# Designing a nanobody against an Immunity protein 30 domain-containing protein

The target is an Immunity protein 30 domain-containing protein from Lactococcus hodotermopsidis.

Target sequence (possibly a single domain): MVSNMGKLLEEIKHSLENERDFNKTVNILKPLDEEVLREALICLAIDSQNMNYYFLILQLIQENETWTHHLTASRLLSVSLVSFEGAENIALNHLRRAIELDNDNVELKL

Starting nanobody, numbered sequentially along the chain: QVQLQESGGGLVQAGGSLRLSCAASGSNFSRDDWGWYRQAPGKQREFVAISLPWPTAEAGSVKGRFTISRDNAKNTVYLQMNSLEPEDTAVYYCNVFKGIGQYWGQGTQVTVSA

All structures and outcomes here are computed predictions, not laboratory measurements.

## Trial 1

Gly101, in the binder's CDR3, has no stable target contact. What's the binding verdict on p.Gly101Phe?

Result: Indifferent, with no real change predicted. The ring rests against target Glu107, Leu108 and Leu110, but these contacts bring no evident benefit. The starting design remains the parent, the best design so far.

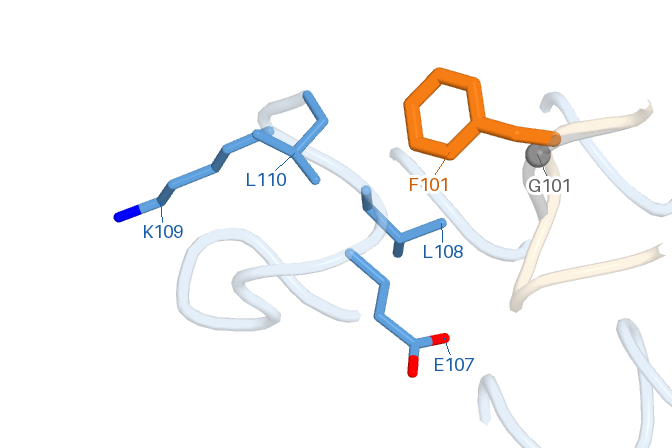
p.Gly101Phe, with the old residue gray, the new one orange, and target Glu107, Leu108, Lys109 and Leu110 blue. Throughout, dashed lines are the polar contacts of just the one model drawn; the text follows the consensus of the predictions, so the two can differ.

## Trial 2

Binder Asp33, in CDR1, forms a salt bridge with target Arg75. How does p.Asp33Ala rate?

Result: Harmful, according to the prediction. No reliable complex emerges, plausibly because alanine cannot pair with the arginine's charge. Asp33 stays.

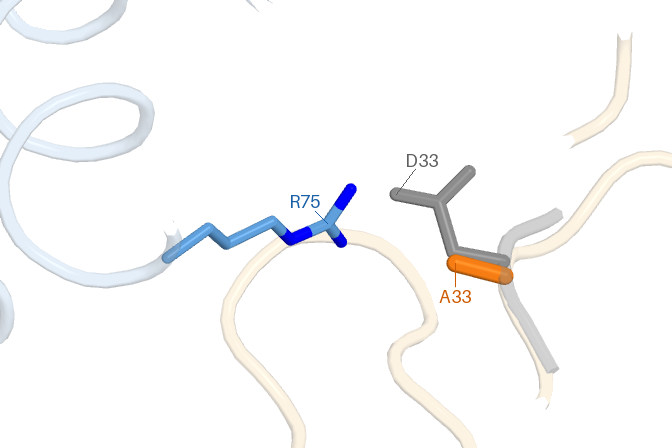
p.Asp33Ala beside target Arg75.

## Trial 3

Binder Trp54, in CDR2, lies against target Val2. What is the binding outcome of p.Trp54Leu?

Result: Improved predicted binding, making this the parent. Leucine only grazes target Glu39, so its contacts do not explain the gain. The loop may settle more easily without the bulky indole.

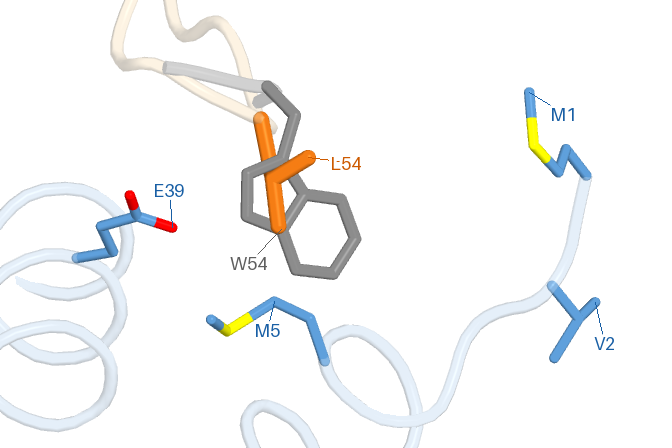
p.Trp54Leu with target Met1, Val2, Met5 and Glu39.

## Trial 4

Binder Ile100, in CDR3, meets target Leu95 and Ile99. Say we introduce p.Ile100Trp: gain, loss or no real change?

Result: A predicted loss, so isoleucine stays. The binder's placement becomes uncertain. Tryptophan is probably too large for this hydrophobic patch.

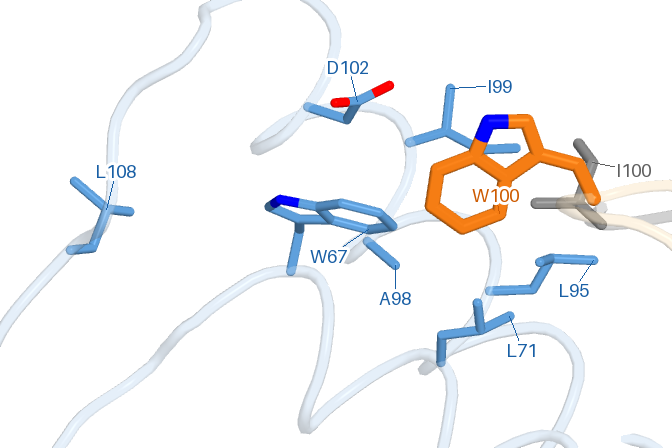
p.Ile100Trp among target residues including Leu71, Leu95, Ile99 and Leu108.

## Trial 5

Binder Ala57, in CDR2, touches target Ile46. Does p.Ala57Ser make a better, worse or equivalent binder?

Result: A worse binder, as modelled, so alanine stays. The nanobody shifts, and both Ser57 and its Leu54 backbone hydrogen-bond to target Glu39. Binder Pro55 leaves target Glu39 and Cys43, while binder Asp33 loses a salt bridge that the parent makes with target Arg38. The new bonds apparently fail to repay these losses.

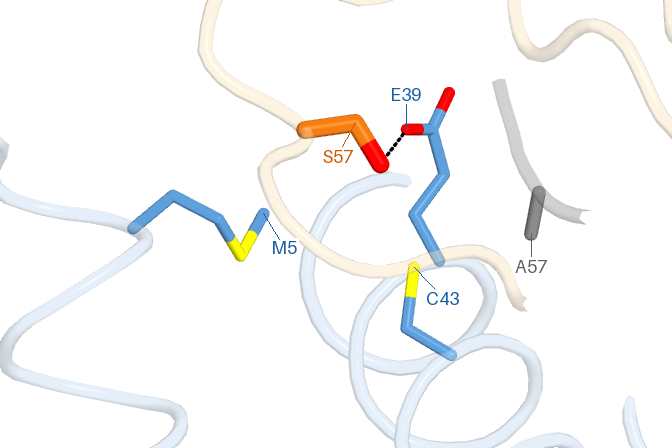
p.Ala57Ser with target Met5, Glu39 and Cys43, the parent superimposed on the new pose.

## Trial 6

The parent's Ala57 still rests on target Ile46. After p.Ala57Leu, how well does the nanobody bind?

Result: Far less well, the prediction suggests, and alanine stays. No convincing bound arrangement appears. Together with serine, this points to a site suited to a small, nonpolar side chain.

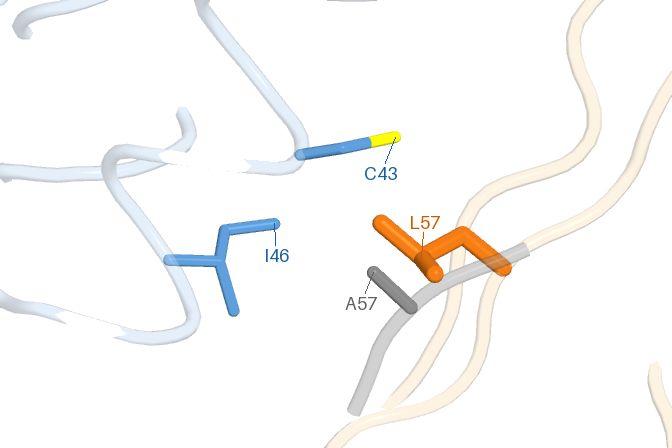
p.Ala57Leu near target Cys43 and Ile46.

## Trial 7

Binder Pro53, in CDR2, brushes target Glu35, Arg38 and Glu39, while binder Ile100 contacts target Leu95 and Ile99. What's the verdict on p.Pro53Val/p.Ile100Val?

Result: Favorable, with stronger binding predicted, and both replacements enter the parent. The Val53 backbone hydrogen-bonds to target Glu39, and Val100 contacts target Leu95, Ile99 and Leu108. Binder Asp33 loses its bridge to target Arg38. Replacing proline frees a backbone NH, which may help, but neither replacement can be credited alone.

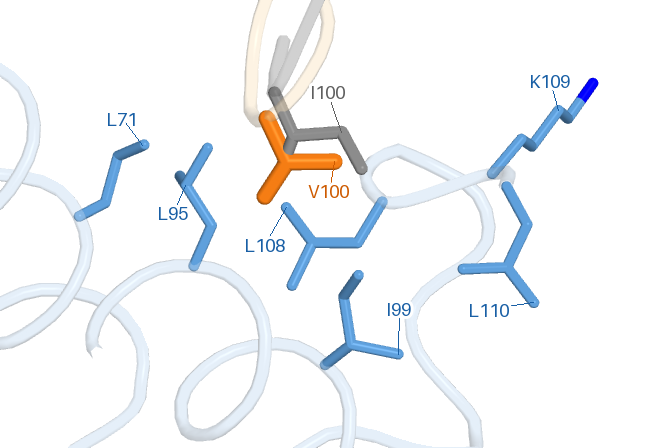
p.Ile100Val among target residues including Leu71, Leu95, Ile99 and Leu108.

## Trial 8

Binder Phe97, in CDR3, lies across target Arg75, Ser78 and Val79. How does p.Phe97Ile rate?

Result: Very harmful, by prediction, so Phe97 stays. The complex cannot be modelled reliably. A branched aliphatic side chain probably cannot cover this helix as a flat ring does.

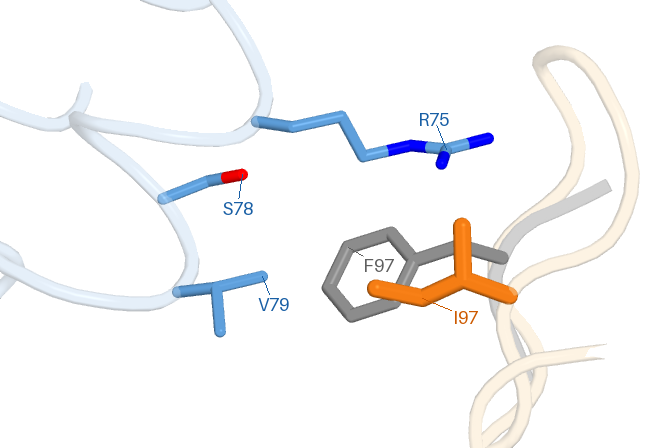
p.Phe97Ile facing target Arg75, Ser78 and Val79.

## Trial 9

Binder Asp33 pairs with target Arg75 and sits near the like-charged target Glu39. Binder Ile50, in CDR2, touches target Val79. What is the outcome of p.Asp33Glu/p.Ile50Leu?

Result: Severely impaired predicted binding, and neither is kept. No dependable placement emerges. Charge and hydrophobicity are conserved, suggesting that length or branching matters, though either replacement could be responsible.

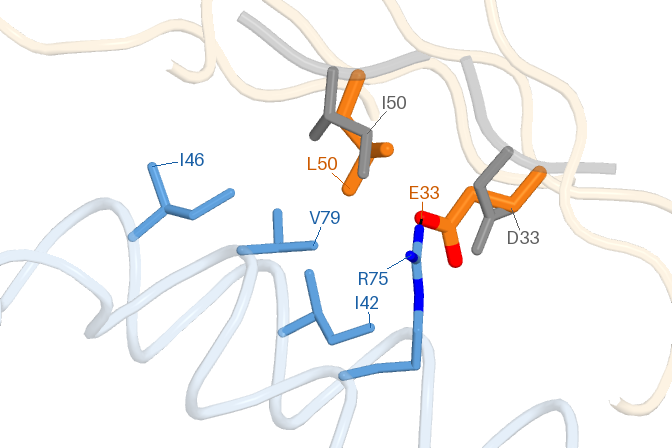
p.Asp33Glu/p.Ile50Leu with target Ile42, Ile46, Arg75 and Val79.

## Trial 10

Binder Phe97 covers target Arg75, Ser78 and Val79. Say we introduce p.Phe97His: gain, loss or no real change?

Result: A large predicted loss, leaving the parent unchanged. The bound position is uncertain. A ring alone seems insufficient, perhaps because histidine's is smaller and more polar.

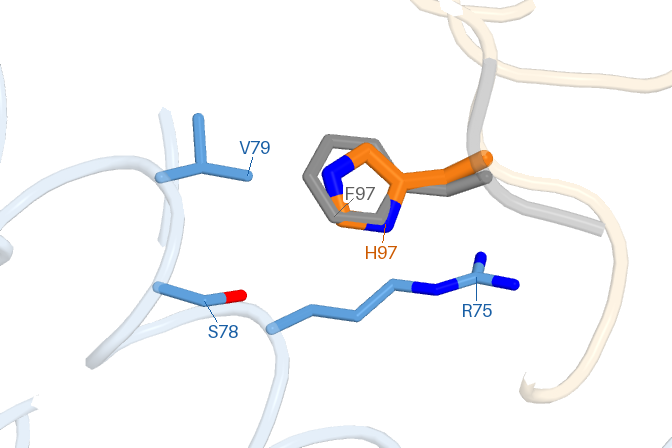
p.Phe97His beside target Arg75, Ser78 and Val79.

## Trial 11

Binder Leu52, in CDR2, sits against target Glu39 and Ile42. Is the p.Leu52Met binder better, worse or equivalent?

Result: Better, as computed, and it becomes the parent. Methionine touches the same residues, so the contacts offer no clear explanation. Its flexible, unbranched chain may fit them more comfortably.

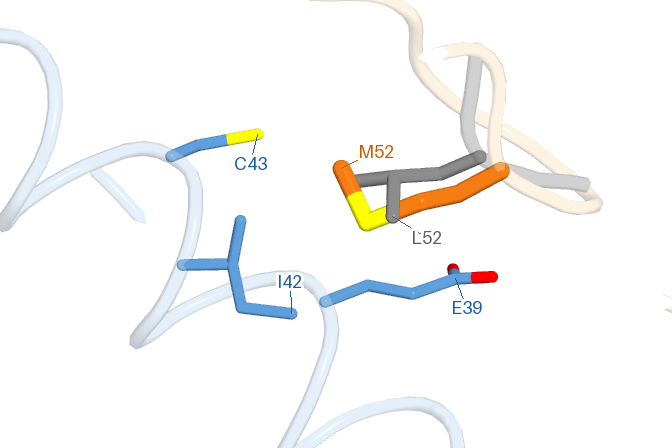
p.Leu52Met with target Glu39, Ile42 and Cys43.

## Trial 12

In this parent, Phe97 again contacts target Arg75, Ser78 and Val79. After p.Phe97Leu, how well does the nanobody bind?

Result: It is expected to bind far less well, so Phe97 stays. Leucine keeps only target Arg75, and binder framework Tyr37 loses its hydrogen bond to the target Ser78 backbone. Alongside isoleucine and histidine, this suggests a need for a broad, nonpolar ring.

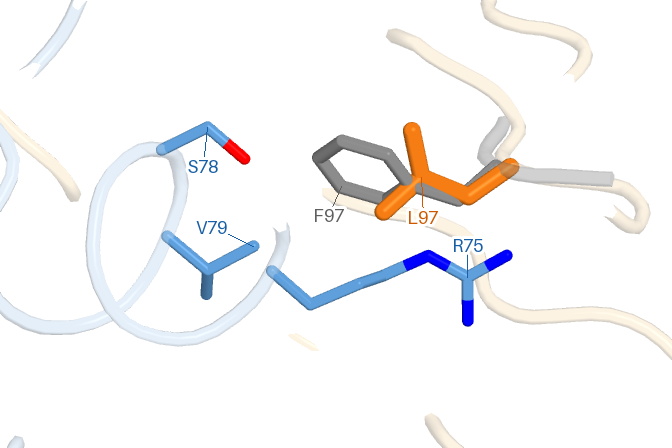
p.Phe97Leu against target Arg75, Ser78 and Val79.

## Trial 13

Binder Lys98, in CDR3, has no consistent target partner. What's the verdict on p.Lys98Arg?

Result: Indifferent, with no real change predicted, and lysine stays. Arginine finds no lasting partner either, so exchanging one positive side chain for another probably alters little.

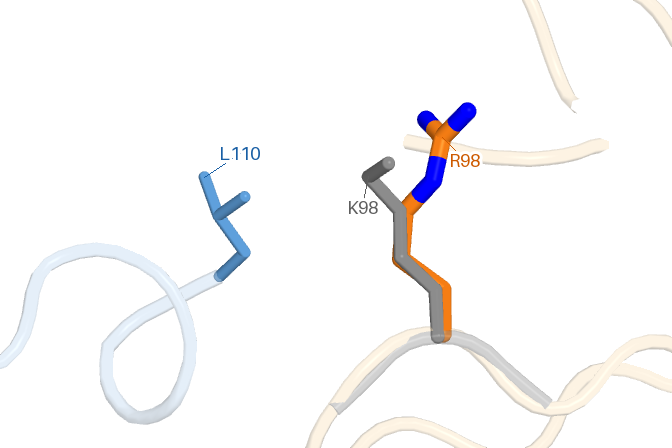
p.Lys98Arg near target Leu110.

## Trial 14

Binder Glu58, in CDR2, only skims target Ile46. How does p.Glu58Tyr rate?

Result: Neutral, by prediction, and glutamate stays. Tyrosine makes the same glancing contact, suggesting that this position is too peripheral for its charge or size to matter much.

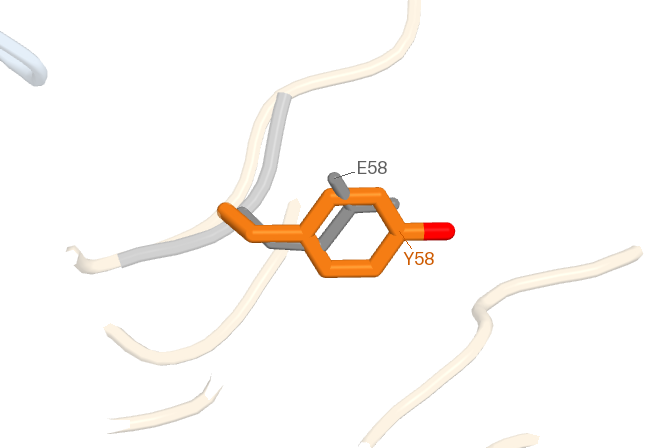
p.Glu58Tyr, with no target residue close enough to draw.

## Trial 15

Binder Pro55, in CDR2, rests on target Glu39 and Cys43. What is the binding outcome of p.Pro55Leu?

Result: Improved predicted binding, giving a new parent. Leucine keeps both contacts, reaches target Met5 and makes a backbone hydrogen bond to target Glu39. Binder Leu54 also settles against target Glu35, Val36 and Glu39. A freed backbone NH and greater hydrophobic reach may both contribute.

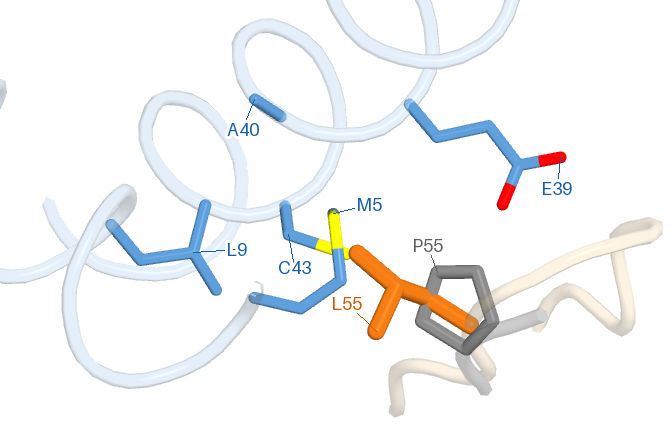
p.Pro55Leu among target Met5, Leu9, Glu39, Ala40 and Cys43.

## Trial 16

Binder Leu54 now touches target Glu35, Val36 and Glu39, hydrogen-bonding to the last through its backbone. Say we introduce p.Leu54His: gain, loss or no real change?

Result: No real change is predicted, so leucine stays. Histidine keeps the backbone bond and both glutamate contacts, trades target Val36 for Met1, and hydrogen-bonds to target Glu35. These differences may roughly cancel.

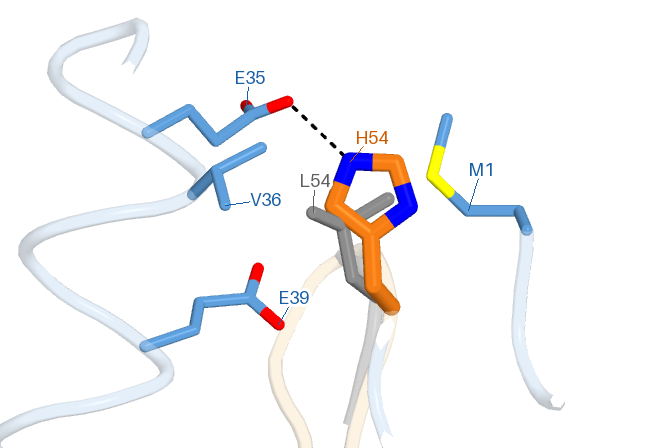
p.Leu54His with target Met1, Glu35, Val36 and Glu39.

## Trial 17

Binder Asp33 still bridges to target Arg75, close to the negative target Glu39. Does p.Asp33Gly make a better, worse or equivalent binder?

Result: A worse binder, as modelled, so Asp33 stays. Glycine makes no persistent contact. As with alanine, losing the salt bridge is the likely cost, and it appears to outweigh any relief from charge repulsion.

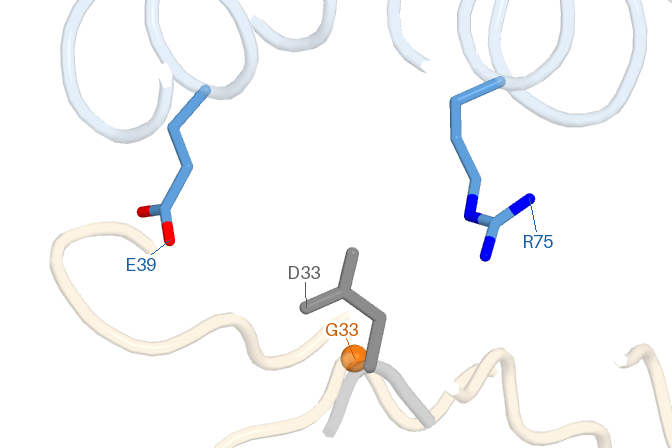
p.Asp33Gly near target Glu39 and Arg75.

## What this target wants from a binder

The best design comes from trial 15 and carries p.Leu52Met/p.Pro53Val/p.Trp54Leu/p.Pro55Leu/p.Ile100Val. Its interface is confidently modelled, and it is predicted to bind far better than the starting nanobody.

Final sequence: QVQLQESGGGLVQAGGSLRLSCAASGSNFSRDDWGWYRQAPGKQREFVAISMVLLTAEAGSVKGRFTISRDNAKNTVYLQMNSLEPEDTAVYYCNVFKGVGQYWGQGTQVTVSA

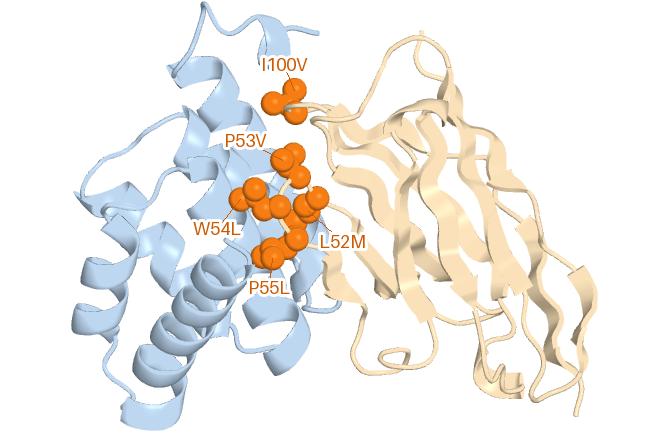
The final complex, with the target pale blue, the binder pale orange and the changed side chains as orange spheres.

Around target Arg75, Ser78 and Val79, the predictions favor keeping binder Phe97 for its nonpolar ring and Asp33 for its salt bridge. Binder Tyr37, Phe47, Ile50 and Gly99 also contact this helix, while binder Arg31 and Lys63 pair with target Glu35 and Asp47, respectively. None of these supporting residues is tested alone.

Around target Glu39, the predictions favor methionine at binder position 52, followed by Val53, Leu54 and Leu55, whose backbones all hydrogen-bond to that glutamate. Histidine serves about equally at 54. Binder position 57 does best with alanine, and a modest aliphatic side chain at 100 suits target Leu95, Ile99 and Leu108.

In the binder, the predictions argue against tryptophan at 54 or 100, proline at 55, serine or leucine at 57, and giving up Asp33 or Phe97. The replacements tried at 58, 98 and 101 bring no predicted gain, even where they add contacts.